User: The target is a ribbon-helix-helix antitoxin protein from Bacteroidaceae: MAKIIEYKTLKKRIVRAISKGNHSTKYIIEAVECELQYRDFCRAIAELQCEGIVSYSDELEGYYLTK

The starting binder is a nanobody, numbered sequentially: DVQLQESGGGLVQAGGSLRLSCAASGSISSFNLLGWWRQAPGKEREFVARIFRDGDTKLADSVKGRFTISIDSAENTLALQMNRLKPEDTAVYYCFAIRRNLYWGQGTQVTVSS

Where do they meet?

Reply: At a helical surface bearing the target's Arg39, Arg43, Ala46, Glu47, Gln49 and Cys50, beside its strand residue Tyr56 and loop residue Asp58. Every structure and outcome here comes from computation, not laboratory measurement.

User: The first round edits the binder's CDR3: Phe96→Pro. The phenylalanine rests on the target's Cys50. Is the variant predicted to bind more poorly?

Reply: Yes, more poorly. No reliable pose emerges. With its present neighbours, this position may need the ring's contact with Cys50.

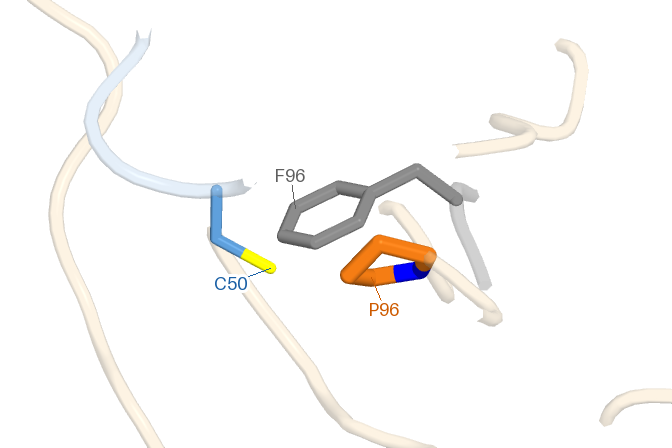
Phe96→Pro beside Cys50, with the old side chain gray, the new one orange and target residues blue. Only one of the repeated predictions is pictured each time, with dashes for its possible hydrogen bonds; the text counts only contacts that most of the models share.

User: Next come Asp54→Glu and Asp56→Tyr in CDR2, plus Phe96→Met. Both aspartates form salt bridges with the target's Arg43, and Phe96 touches its Cys50. Stronger or weaker predicted binding?

Reply: Weaker, with no dependable pose. Removing an acid beside Arg43 could hurt, but the edits can't be judged separately.

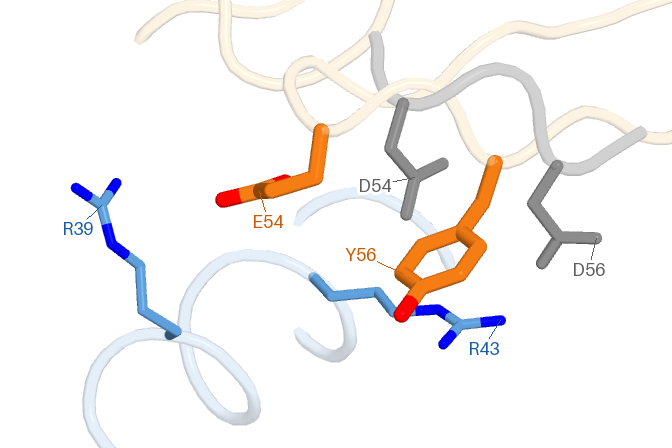
Asp54→Glu and Asp56→Tyr near the target's Arg39 and Arg43.

User: Phe52→Leu changes a CDR2 ring lying against the target's Arg43 and Glu47. Does predicted binding go up, down or stay flat?

Reply: Flat. Leucine reaches both residues, so it apparently supplies enough nonpolar surface, though the binder's Asp56 now sits near the like-charged Glu47. The starting design remains the template.

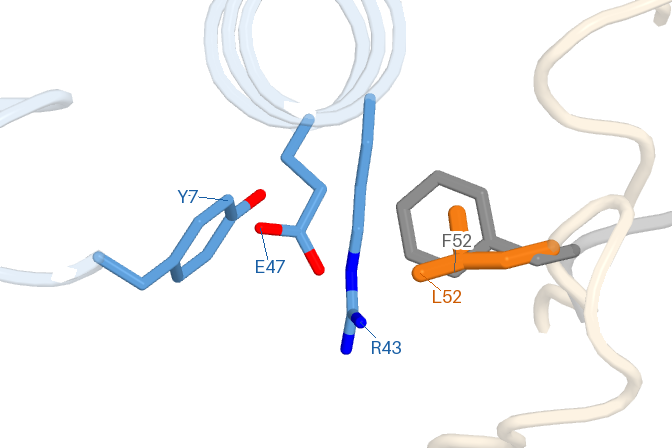
Phe52→Leu with the target's Tyr7, Arg43 and Glu47.

User: Now Asp54→Glu, with Ile98→Val and Asn101→Arg in CDR3. Asp54 pairs with the target's Arg43, Ile98 touches its Ala46, Gln49 and Cys50, and Asn101 hydrogen-bonds to its Asp58. Is this a poorer binder in the prediction?

Reply: No, a better one, and it becomes the template. Glu54 keeps the salt bridge, Val98 touches only Ala46, and Arg101 lies against the target's Tyr56 while pairing with Asp58. The binder's Leu102 gains a backbone hydrogen bond to Gln49 and contact with Cys50. The new charge pair plausibly helps, though the edits share the credit.

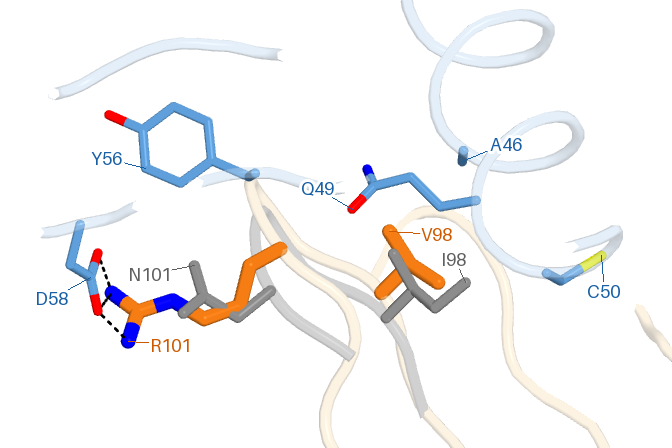
Asn101→Arg and Ile98→Val with the target's Ala46, Gln49, Cys50, Tyr56 and Asp58.

User: Arg101→Ile replaces that partner of the target's Tyr56 and Asp58. Would you expect stronger or weaker binding?

Reply: Much weaker in the prediction, which finds no convincing pose. Isoleucine lacks both the reach and the positive charge that seem to suit Asp58.

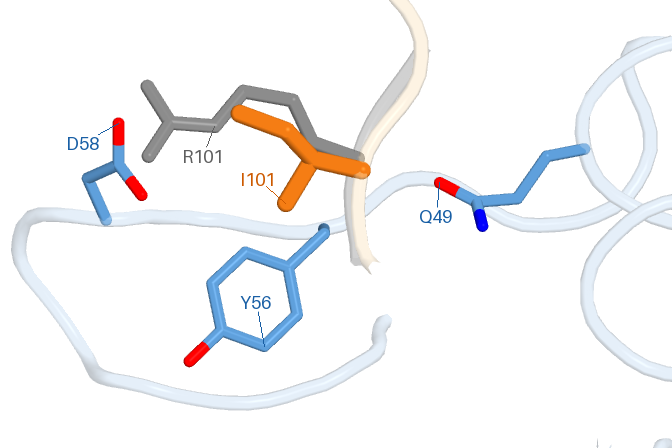
Arg101→Ile near the target's Gln49, Tyr56 and Asp58.

User: Phe52→Tyr adds a hydroxyl to a ring now touching just the target's Arg43. Up, down or flat for predicted binding?

Reply: Up, and the edit is kept. Tyrosine lies against Arg43 and Glu47 and hydrogen-bonds to Glu47, the likely benefit. The binder's Leu33 also reaches Glu47 and its Arg50 pairs with the target's Glu51, while its Trp37 and Leu102 lose contacts with Cys50.

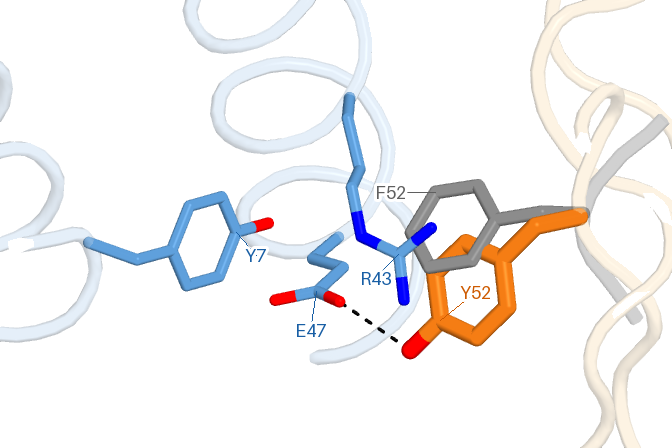
Phe52→Tyr with the target's Tyr7, Arg43 and Glu47.

User: Val98→Met alters the side chain resting on the target's Ala46. Is the modelled binding poorer?

Reply: Yes, far poorer, without a trustworthy pose. The space beside Ala46 may be too shallow for a long methionine.

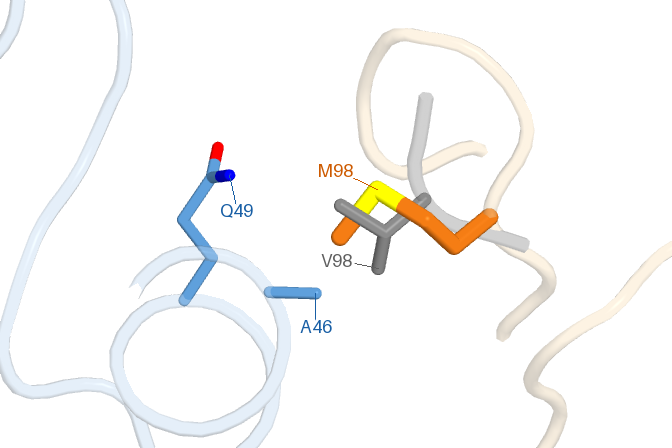
Val98→Met near the target's Ala46 and Gln49.

User: Leu102→Ile changes a CDR3 residue that only grazes the target's Gln49 and Cys50. Stronger or weaker, as computed?

Reply: Neither; comparable to before, so the template stays. Isoleucine contacts both and makes a backbone hydrogen bond to Gln49. Its similar size probably makes it interchangeable with leucine.

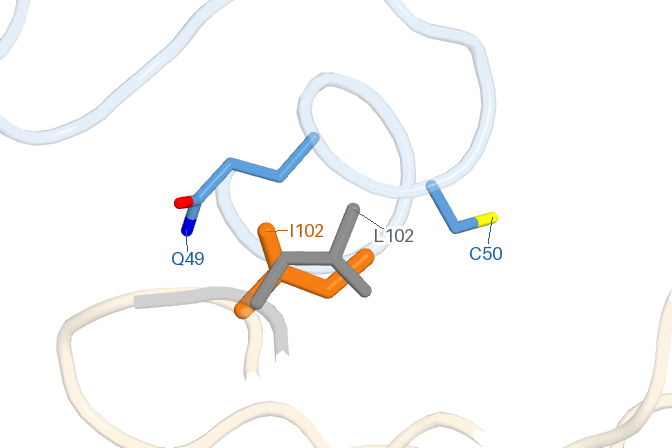
Leu102→Ile beside the target's Gln49 and Cys50.

User: In CDR1, Asn32→Val replaces a residue brushing the target's Cys42 and Ala46. Which way does predicted binding move?

Reply: It stays flat, and the edit is dropped. Valine settles against Cys42, and the binder's Glu54 and Leu102 gain contacts, but its Leu33, Arg50 and Arg100 lose some. These shifts may cancel.

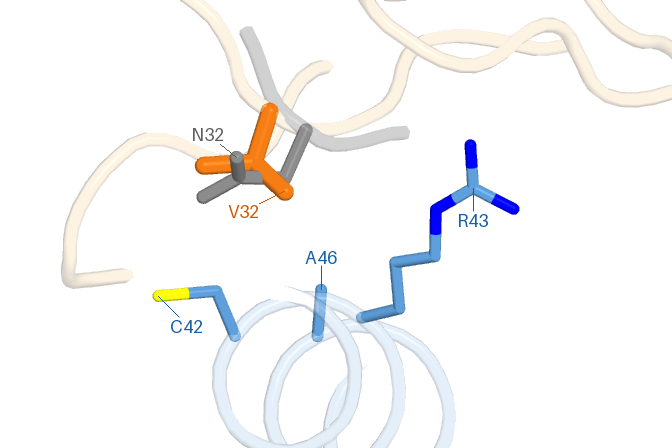
Asn32→Val with the target's Cys42, Arg43 and Ala46.

User: This round combines Tyr52→Gly, Glu54→Gln and Leu102→Ile. Tyr52 contacts the target's Arg43 and Glu47, Glu54 pairs with Arg43, and Leu102 skims Gln49 and Cys50. A poorer predicted binder?

Reply: Yes, by a wide margin, and it can't be placed with confidence. Ile102 is tolerated alone, so suspicion falls on the missing ring, the missing charge, or both.

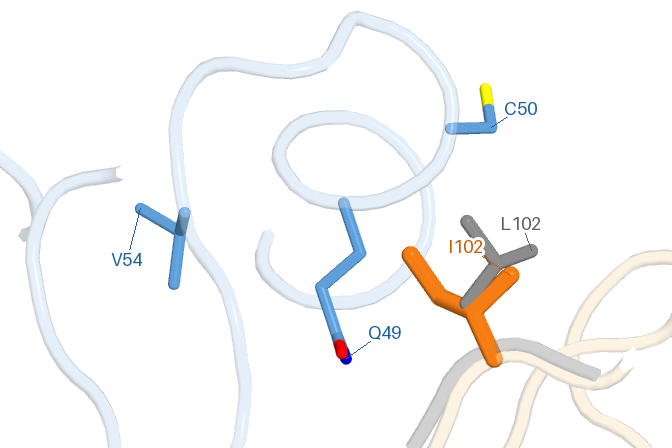
Leu102→Ile, overlaid on the earlier pose, with the target's Gln49, Cys50 and Val54.

User: What about Leu102→Phe, at that same light contact with the target's Gln49 and Cys50? Stronger or weaker in the model?

Reply: Much weaker. The ring lies against both residues, and the binder's Trp37 gains contact with Cys50, so the contacts don't explain the drop.

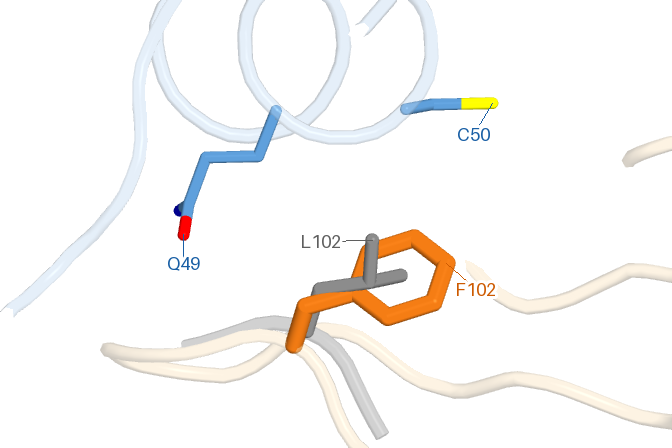
Leu102→Phe beside the target's Gln49 and Cys50.

User: Take Tyr52→Trp, Arg100→Gly and Arg101→Lys. Tyr52 meets the target's Arg43 and Glu47. Arg100, in CDR3, lies on Tyr56 and hydrogen-bonds to it, with backbone bonds to Gln49 and Tyr63. Arg101 meets Tyr56 and Asp58. Is the prediction up, down or flat?

Reply: Sharply down. Trp52 keeps the old contacts and adds Ala46, but Gly100 hardly reaches Gln49, and Lys101 retains only the Asp58 salt bridge. Uncovering Tyr56 may be costly, though no edit is isolated.

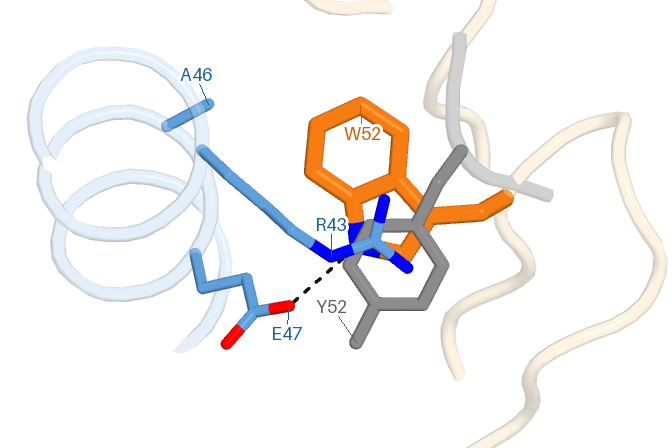
Tyr52→Trp with the target's Arg43, Ala46 and Glu47.

User: Next are Leu33→Ser in CDR1, Val98→Thr and Arg100→Lys. Leu33 covers the target's Ala46, Glu47 and Cys50, Val98 touches Ala46, and Arg100 engages Gln49, Tyr56 and Tyr63. Is predicted binding poorer?

Reply: Yes, far poorer, with no reliable pose. Hydroxyls may suit the nonpolar patch around Ala46 badly, and lysine lacks arginine's flat, hydrogen-bonding tip. Any of these could contribute.

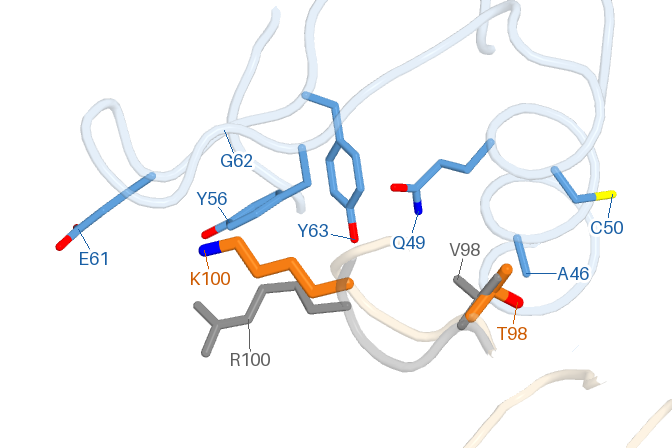
Arg100→Lys and Val98→Thr, overlaid on the earlier pose, near the target's Ala46, Gln49, Tyr56 and Tyr63.

User: Phe96→Pro comes up on the current template, where the ring still touches the target's Cys50. Stronger or weaker predicted binding?

Reply: Stronger, making this the template. Proline keeps the Cys50 contact, the binder's Trp37 moves against Cys50 and Glu51, and its Glu54 reaches Arg39, while its Leu33, Arg50 and Tyr52 each give up a contact. The same edit is unfavorable in the starting design, so the intervening edits probably let the interface settle around a smaller residue.

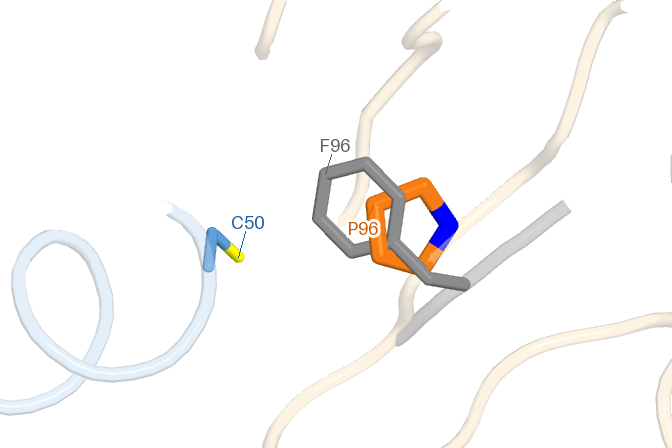
Phe96→Pro beside the target's Cys50.

User: Consider Glu54→Gly, Val98→Ala and Arg100→Tyr. Glu54 contacts the target's Arg39 and Arg43, Val98 its Ala46, and Arg100 its Gln49 and Tyr56. Up, down or flat, as modelled?

Reply: Far down, and no credible pose appears. A charge pair, some nonpolar bulk and an arginine all go at once, so the cause is unresolved.

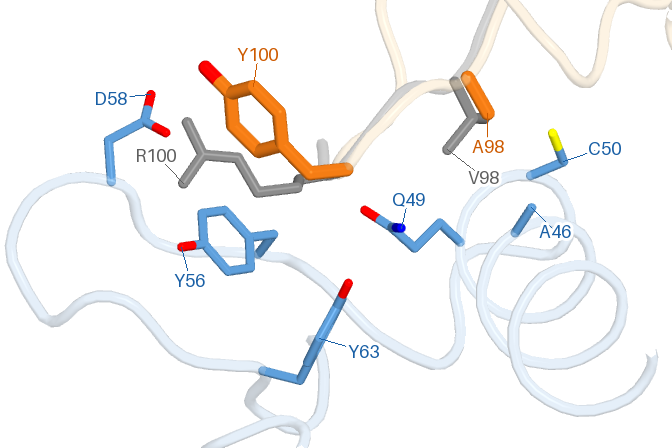
Arg100→Tyr and Val98→Ala, overlaid on the earlier pose, near the target's Ala46, Gln49 and Tyr56.

User: Glu54→Asp, Pro96→Phe and Val98→Ile restore starting residues. The current ones touch the target's Arg39 and Arg43, Cys50, and Ala46, respectively. Is the result predicted to be poorer?

Reply: Yes, much poorer. Asp54 keeps Arg43 but misses Arg39, Phe96 touches Cys50, and Ile98 spreads over Ala46, Gln49 and Cys50. The binder's Leu102 loses its backbone bond to Gln49, perhaps through crowding. Since Arg101 remains, it evidently isn't sufficient by itself.

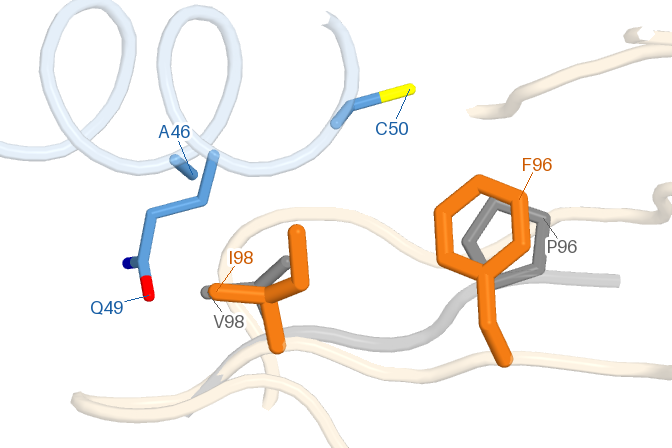
Val98→Ile and Pro96→Phe with the target's Ala46, Gln49 and Cys50.

User: Tyr52→Lys replaces the ring that rests on the target's Arg43 and hydrogen-bonds to its Glu47. Is the computed binding stronger or weaker?

Reply: Much weaker. The binder adopts a different pose, with Lys52 pairing with the target's Glu61. A positive charge may be unwelcome beside Arg43, despite Glu47 nearby.

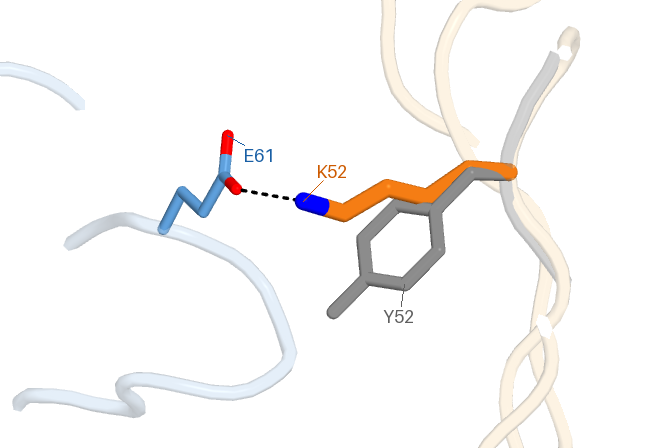
Tyr52→Lys with the target's Glu61, the old binder overlaid on the new pose.

User: Arg101→Phe puts a ring where arginine meets the target's Tyr56 and Asp58. Does the prediction rise, fall or hold?

Reply: It falls steeply. Phenylalanine touches both but can't form a salt bridge, and the binder's Leu102 loses its bond to Gln49. As with isoleucine, nonpolar bulk seems no substitute for charge.

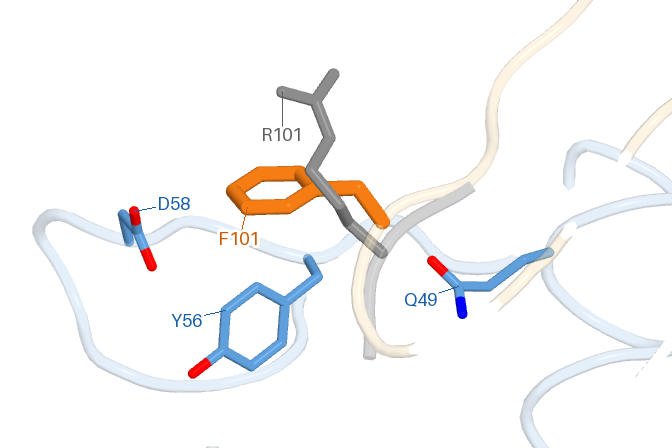
Arg101→Phe near the target's Gln49, Tyr56 and Asp58.

User: Tyr52→Trp, on its own, changes the partner of the target's Arg43 and Glu47. A poorer binder by prediction?

Reply: Yes, far poorer. Tryptophan touches Arg43, Ala46 and Glu47 without the hydrogen bond, and the binder's Pro96 leaves Cys50. The earlier tryptophan variant keeps that bond and also fares badly, so excess bulk is a plausible common cause.

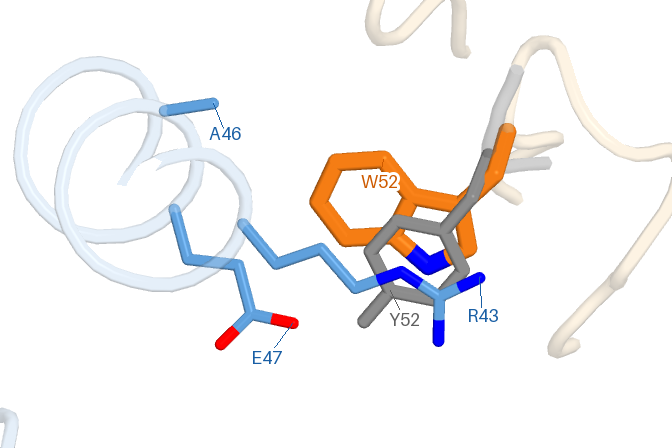
Tyr52→Trp against the target's Arg43, Ala46 and Glu47.

User: Which design comes out best overall?

Reply: The template carrying Phe52→Tyr, Asp54→Glu, Phe96→Pro, Ile98→Val and Asn101→Arg. It is predicted to bind far better than the start, with moderate confidence in the modelled interface.

Its sequence is: DVQLQESGGGLVQAGGSLRLSCAASGSISSFNLLGWWRQAPGKEREFVARIYREGDTKLADSVKGRFTISIDSAENTLALQMNRLKPEDTAVYYCPAVRRRLYWGQGTQVTVSS

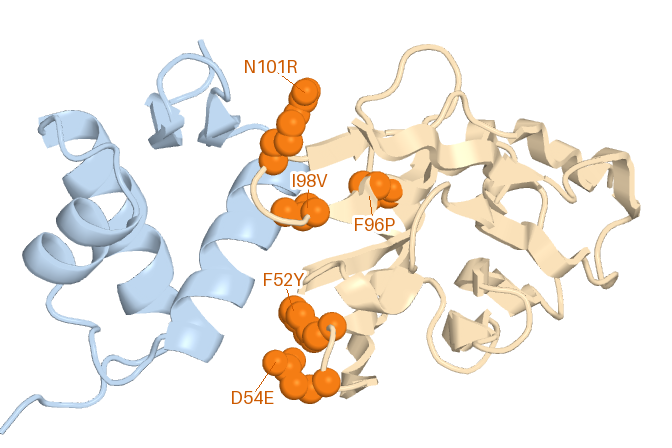
The final complex, with the target pale blue, the binder pale orange and side chains differing from the start as orange spheres.

User: What does this target want from a binder?

Reply: The predictions favor charged partners on either side of a compact nonpolar centre. On one side, the binder's Glu54 and Asp56 pair with the target's Arg43, and its Arg50 and Tyr52 engage Glu47. Tyrosine does best at 52, probably by combining a moderate ring with a hydrogen bond. On the other side, the binder's Arg100 and Arg101 cover the target's Tyr56, with Arg101 bridging to Asp58.

In the centre, the binder's Leu33, Trp37, Pro96, Val98 and Leu102 meet the target's Ala46, Gln49 and Cys50. Small side chains are favored at 96 and 98, though proline helps only in the later setting, and leucine or isoleucine suits 102. The preferences for Leu33, Glu54, Asp56 and Arg100 are less certain, since they change only in combinations.

The predictions argue against nonpolar residues at 101, lysine or tryptophan at 52, methionine at 98 and phenylalanine at 102. Touching more of this target does not by itself improve predicted binding.